# Mutating a minibinder against a C39 family peptidase

The target was a C39 family peptidase from Lentilactobacillus parafarraginis, or possibly one domain of it.

Target sequence: MGIMFNYKNYVSQLDETDCGAAALSMILRAYKSKVSIAKIRSVAQTDKNGTTALGLVNAAAHFKIDTKVVKASKSFFSNLPSGISLPIIAHVDKDNGLLHYVVITAVHKNYLVVADPDLTVKVHRVTIDEFDHIWTGIAFLMTRMQDYKP

Starting binder sequence: MSKKYRVKFELKNGEKFVFKKGILFYIIDDEDKSTAFTEEELLEILEIFGIPPEEVLSKPKYTYNDKSGKLKIEEVDEDEEEQ

Every structure and every effect on binding described here was predicted by computer, and none was measured.

## Trial 1: L11->Y, N13->D and G69->Q

Three binder residues changed together. L11, on the first strand, rested against target L54 and N58. Binder N13, in a loop, only grazed target N58, A61 and H62, and binder G69, on the fifth strand, grazed target L54. In the prediction, the triple variant looked like a much worse binder than the running best, here the starting design.

It could not be placed reliably on the target. The added bulk at binder positions 11 and 69 may have crowded the target helix carrying L54, but no single mutation could be blamed. All three were dropped.

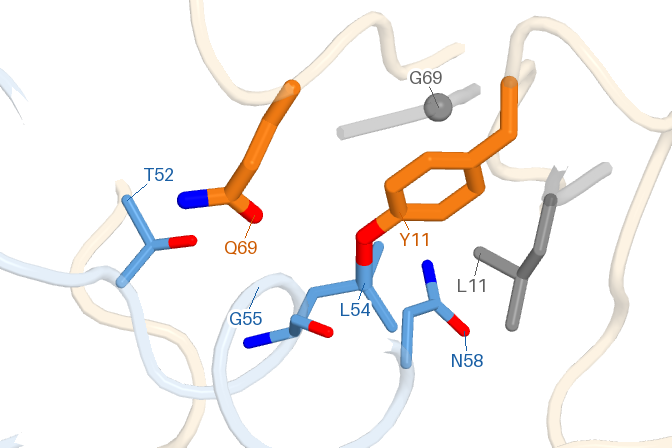
L11->Y and G69->Q, with old side chains in gray, new ones in orange, and target T52, L54, G55 and N58 in blue. Only one of the repeated predictions is pictured each time, with dashes for its possible hydrogen bonds; the description keeps to bonds found in a majority of the models.

## Trial 2: I48->E

I48, on the binder's first helix, nestled against target V69, K71 and I138. I48->E was worth a look, because it was predicted to impair binding severely.

No dependable bound arrangement emerged. Although glutamate might pair with target K71, it probably cost too much to put a charge against the nonpolar V69 and I138 of the target. Isoleucine stayed.

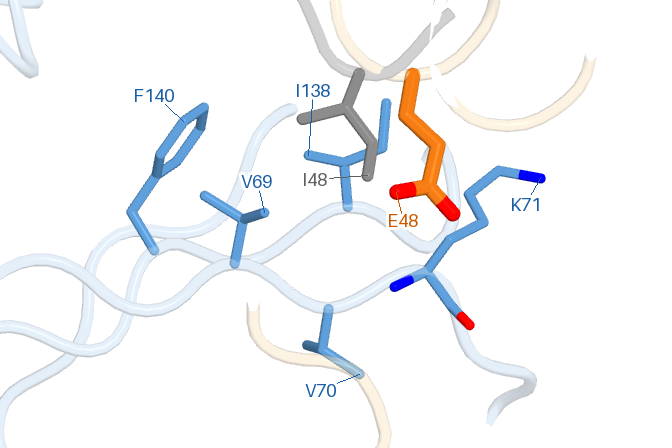
I48->E, laid onto the earlier design's pose, beside target V69, V70, K71, I138 and F140.

## Trial 3: D66->L, K67->H and S68->T

Binder D66, on the fourth strand, hydrogen-bonded to target T52 and lay against target L54. In the following loop, binder K67 touched target Q45 and formed a salt bridge with target D47, while binder S68 hydrogen-bonded to the backbone of target A44 and touched target N58. The prediction flagged this combination as probably far looser than the running best.

The variant's position on the target was uncertain. Leucine cannot replace aspartate's side-chain hydrogen bond, and histidine is mostly uncharged, so several polar links may have failed at once. Their effects could not be separated, and none of the mutations was kept.

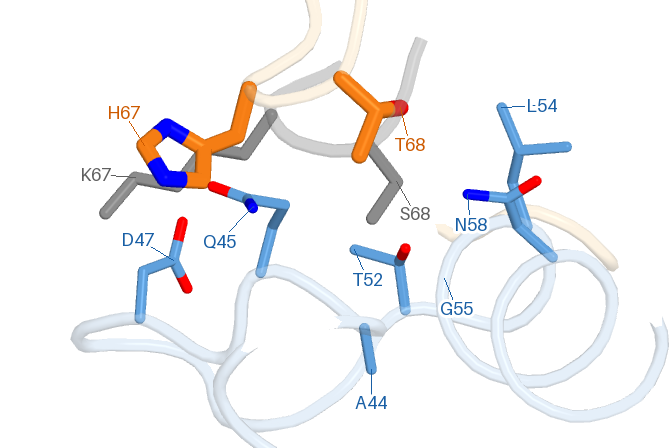
S68->T and K67->H near target A44, Q45, D47, T52 and N58.

## Trial 4: N13->M

The binder's loop residue N13, which only brushed target N58, A61 and H62, became methionine. The modelled complex bearing N13->M was likely tighter than with the running best.

M13 settled against target A61 and H62. Its longer, flexible, nonpolar side chain probably covered a part of the helix that asparagine had hardly reached. The mutation was carried forward.

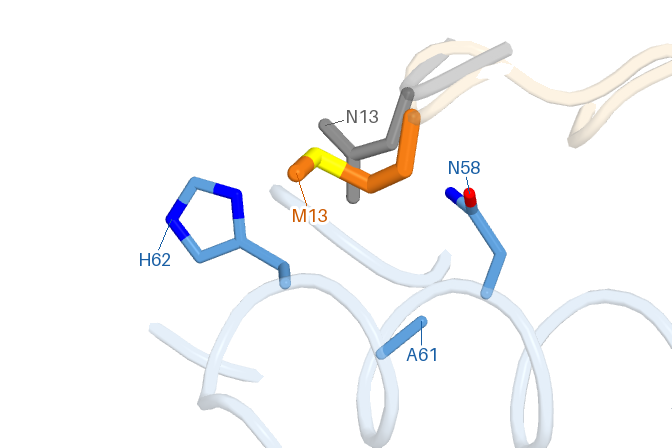
N13->M beside target N58, A61 and H62.

## Trial 5: S68->H

In the new running best, the binder's loop residue S68 hydrogen-bonded to the backbone of target A44. As modelled, the S68->H variant looked like a much worse binder than the running best.

Histidine kept that bond and added contacts with target Q45, T52 and G55. Elsewhere, however, binder M13, I23 and L24 lost their respective contacts with target A61, F76 and L141. The ring may have acted as a wedge, gaining local contacts while shifting the rest of the binder. It was not kept.

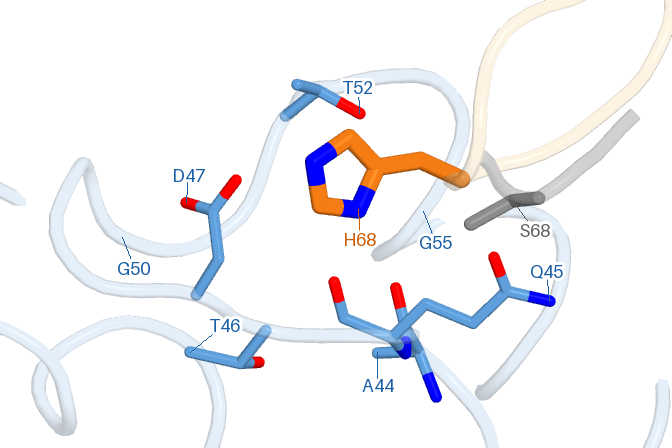
S68->H among target A44, Q45, T52 and G55.

## Trial 6: F49->V

F49, on the binder's first helix, covered a nonpolar patch made of target A53, L54, V57 and V69. F49->V deserved attention, because it sharply impaired predicted binding.

The variant found no convincing placement. Valine is also hydrophobic, but was probably too short to fill the space left by the ring, and its branched shape is less suited to a helix. Phenylalanine remained.

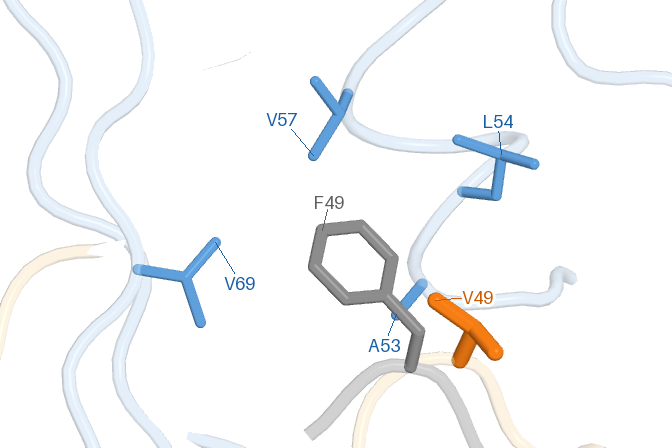
F49->V with target A53, L54, V57 and V69.

## Trial 7: I27->V

I27, on the binder's third strand, leaned on target T67 and shared a backbone hydrogen bond with it. I27->V was flagged as probably much looser than the running best in the prediction.

There was no trustworthy complex to inspect. Valine is only one carbon smaller and has the same backbone groups, so the contacts did not explain so large an effect. The full side chain may have helped seat the strand. Isoleucine was retained.

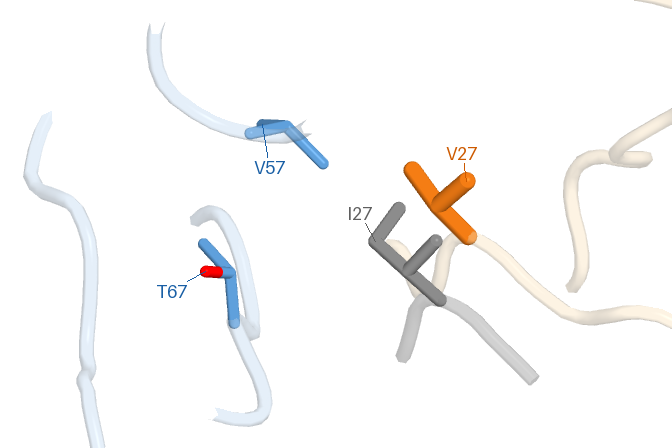
I27->V next to target V57 and T67.

## Trial 8: F9->Y, K67->S and G69->V

Binder F9, on the first strand, pressed on target L54, which binder G69 on the fifth strand only skimmed. The binder's loop residue K67 touched target Q45 and paired with the charge of target D47. With all three mutations, the complex was predicted to be far looser than with the running best.

Its geometry was left unresolved. Losing the salt bridge, adding a hydroxyl near target L54 and replacing a compact glycine were all plausible causes, and this trial could not distinguish them. The set was discarded.

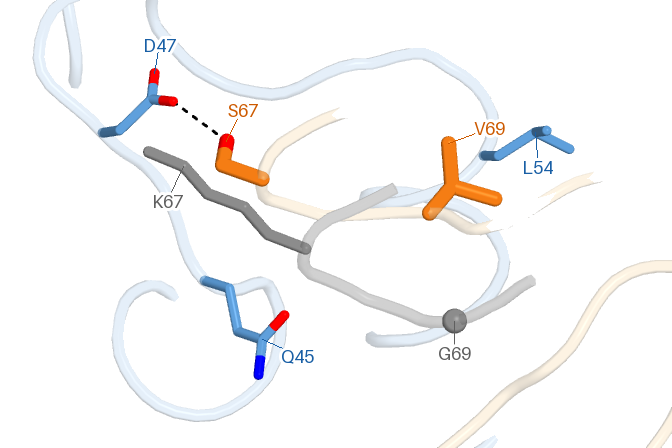
K67->S and G69->V with target Q45, D47 and L54.

## Trial 9: S68->A

This mutation removed the hydroxyl from binder S68, the loop residue hydrogen-bonded to the backbone of target A44. In the prediction, the S68->A variant looked like a better binder than the running best.

A68 made only glancing contact with target A44, Q45, L54, G55 and N58. The hydrogen bond was apparently dispensable, and together with the histidine result this suggested a cramped spot where small size mattered more. S68->A joined N13->M in the running best.

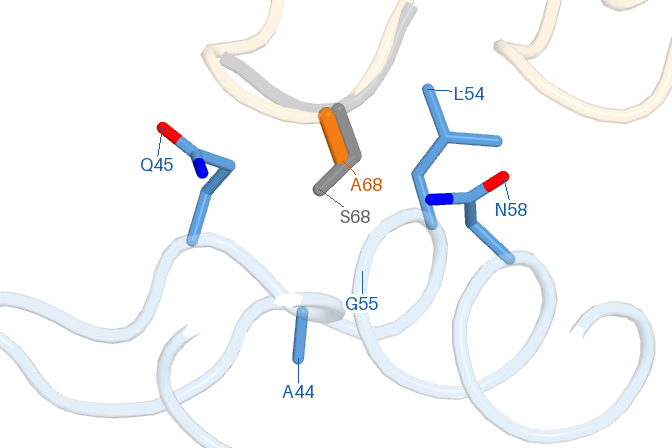
S68->A among target A44, Q45, L54, G55 and N58.

## Trial 10: F49->V

F49->V was tried again, now in the binder carrying A68. The helix residue F49 still lay across target A53, L54, V57 and V69. The repeat was worth a look, because it too was predicted to impair binding greatly.

Once more, no reliable complex formed in the model. The improved loop apparently could not make up for a short side chain over this patch, and the running best was unchanged.

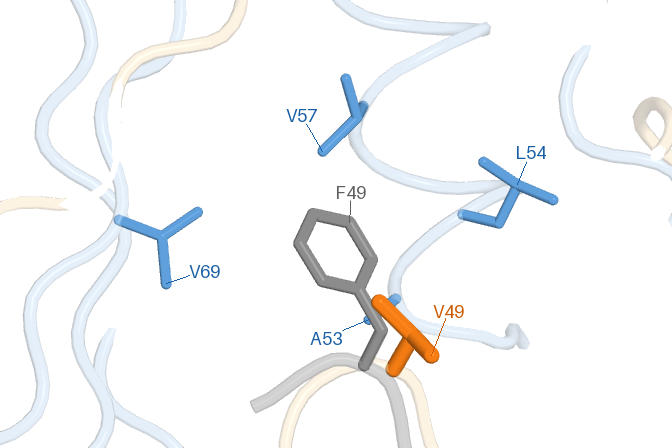
F49->V facing target A53, L54, V57 and V69.

## Trial 11: F25->W

F25, on the binder's third strand, lay against target V69, and their backbones were hydrogen-bonded. The prediction flagged F25->W as probably far looser than the running best.

W25 touched target K71 instead. Binder I27 lost both its backbone bond and its packing with target T67, and binder L24 came away from target L141. The larger ring probably disturbed the pairing between the binder and target strands. The mutation was dropped.

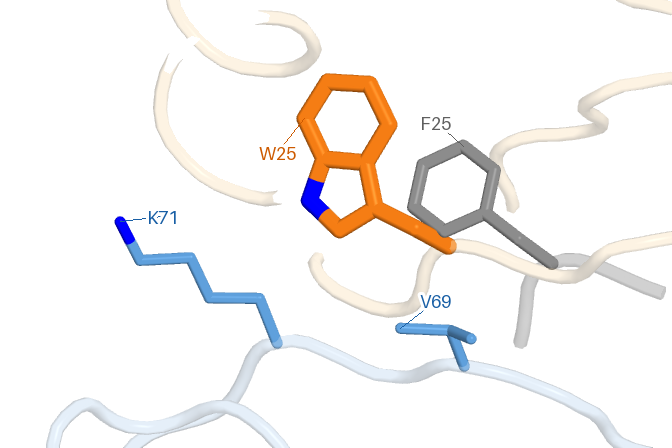
F25->W beside target V69 and K71.

## Trial 12: F9->L, M13->N and K16->R

Binder F9, on the first strand, touched target L54, and the binder's loop residue M13 touched target A61 and H62. Binder K16, on the second strand, had no consistent target contact. The modelled complex bearing all three mutations was likely tighter than with the running best.

L9 still met target L54, the restored N13 grazed target N58, A61 and H62, and R16 just reached target A61 and M145. Binder K12 gained packing and a backbone hydrogen bond with target N58, and binder I23 reached target P81, although binder F49 lost target V69. A smaller residue at binder position 9 may have let the nearby loop settle closer, but no mutation could be credited alone. All three were carried forward, undoing N13->M.

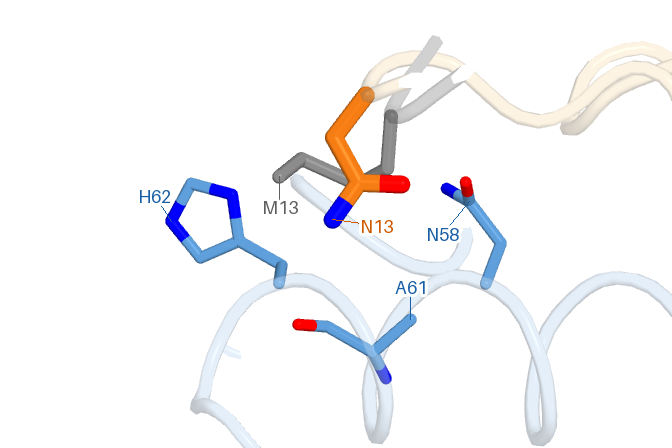
M13->N beside target N58, A61 and H62.

## Trial 13: A68->T

The binder's loop residue A68 now rested on target Q45. As modelled, the A68->T variant looked like a much worse binder than the running best.

T68 pressed against target A44, Q45 and G55, while binder I23, I48 and F49 lost contact with target P81, V70 and V57, respectively. As with histidine, extra bulk here seemed to lever other parts of the interface apart. Alanine stayed.

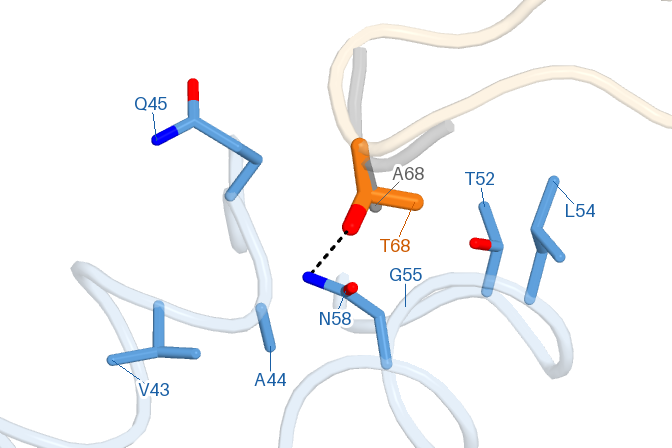
A68->T among target A44, Q45, T52, L54, G55 and N58.

## Trial 14: I27->S

On the binder's third strand, I27 now touched target V57 as well as target T67, its backbone hydrogen-bond partner. I27->S merited a look, because it was computed to weaken binding drastically.

S27 held no lasting contact with the target, and binder I23, L24 and F25 lost their packing against target P81, L141 and V69, respectively. Taken with the valine result, this suggested that the strand needed a sufficiently large hydrophobic side chain to hold its backbone in place. The mutation was discarded.

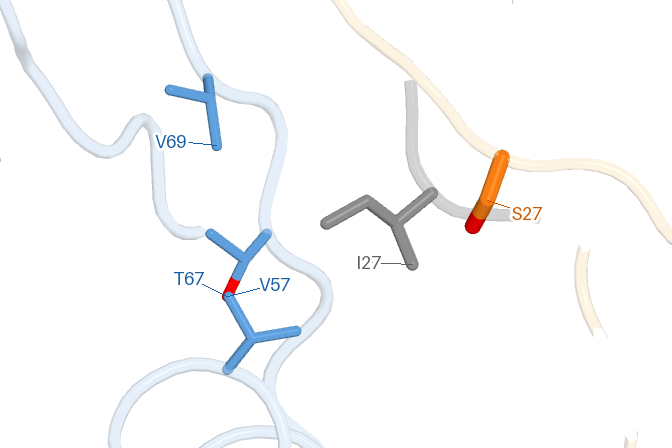
I27->S near target V57, T67 and V69.

## Trial 15: F49->Y

This mutation added a hydroxyl to the binder's helix residue F49, which sat on target A53, L54 and V57. F49->Y was flagged in the prediction as probably looser than the running best.

Y49 kept target A53 and L54 but lost V57. The backbone bond between binder I27 and target T67 also went, as did the contacts of binder I23 and L24 with target P81 and L141. Keeping the ring probably made this milder than valine, but the hydroxyl seemed to fit the nonpolar patch poorly. Tyrosine was not kept.

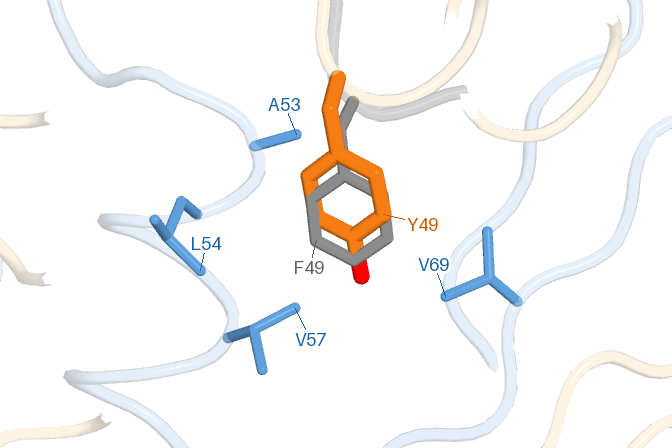
F49->Y with target A53, L54, V57 and V69.

## Trial 16: F49->E

Binder F49, still against target A53, L54 and V57, next became glutamate. The complex bearing F49->E was expected to be far looser than with the running best.

The binder had no well-defined place on the target. Glutamate probably both removed the ring's packing and brought a charge to side chains that offered it no partner. Phenylalanine was retained.

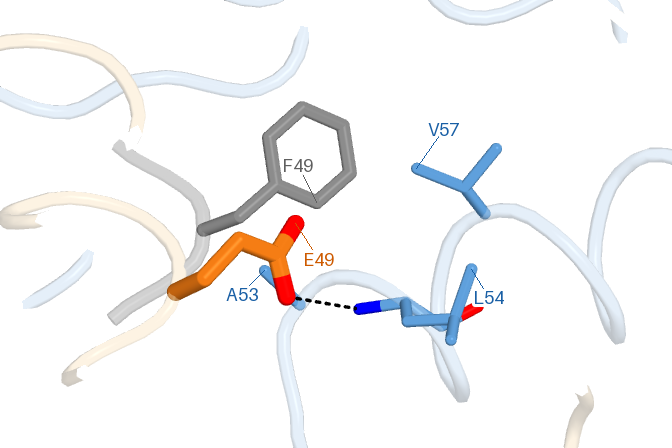
F49->E facing target A53, L54 and V57.

## Trial 17: K67->E

This mutation reversed the charge of the binder's loop residue K67, which lay along target Q45. In the prediction, the K67->E variant looked like a worse binder than the running best.

E67 still touched target Q45, but binder I23 lost target P81 and binder I48 lost target V70. Repulsion from target D47 was a plausible cause, since lysine had formed a salt bridge with it in earlier designs, though not in this running best. Lysine stayed.

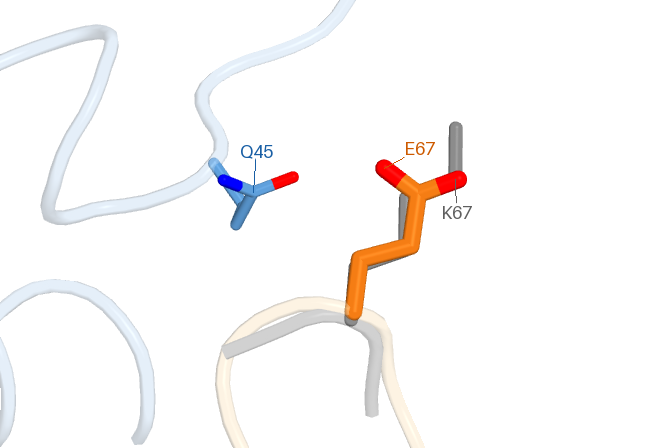
K67->E beside target Q45.

## Trial 18: F37->L

F37 sat in a binder loop and made no regular contact with the target. F37->L was worth a look, because it was predicted to improve binding.

L37 did not engage the target either, so the contacts offered no explanation, although an indirect effect on the binder's own shape was possible. The mutation was kept.

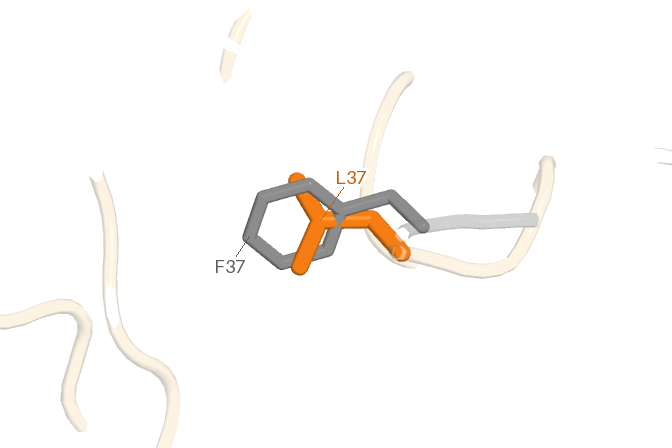
F37->L, with no target residue close enough to be drawn.

## The overall best design

The design from trial 18 was the overall best, and it was predicted to bind far better than the start, with a confidently modelled interface. It carried F9->L, K16->R, F37->L and S68->A.

Final binder sequence: MSKKYRVKLELKNGERFVFKKGILFYIIDDEDKSTALTEEELLEILEIFGIPPEEVLSKPKYTYNDKAGKLKIEEVDEDEEEQ

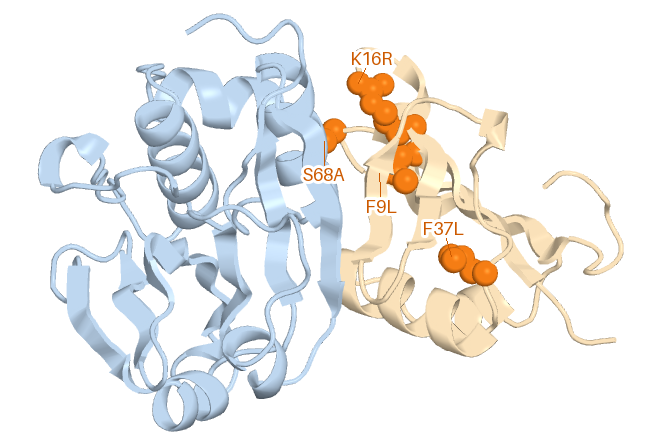
The whole final complex, with the target in pale blue, the binder in pale orange and the side chains that differ from the start as orange spheres.

## What this target wants from a binder

The predictions favored a binder strand paired with the target's strand, through backbone hydrogen bonds from binder F25 and I27 to target V69 and T67. Side-chain fit appeared to matter closely: phenylalanine did far better than tryptophan at binder position 25, and isoleucine far better than valine or serine at 27. Binder I23 and L24 extended the nonpolar contact around target V70 and P81, though neither was varied.

From the binder's helix, the predictions favored hydrophobic cover, with I48 against target V69, I138 and F140, and F49 against target A53, L54 and V57. They favored a small alanine at binder position 68 and lysine over glutamate at 67. Binder D66 kept its hydrogen bond to target T52, and binder L9 and L11 lay on target L54 and N58, but none of these positions was tested alone. Binder position 13 seemed more permissive, since both methionine and asparagine appeared in improved designs.

By these predictions, the changes to avoid in the binder were negative charge at 48, 49 or 67, a shorter or hydroxyl-bearing side chain at 49, a smaller one at 27, and extra bulk at 25 or 68, even where that bulk made new local contacts.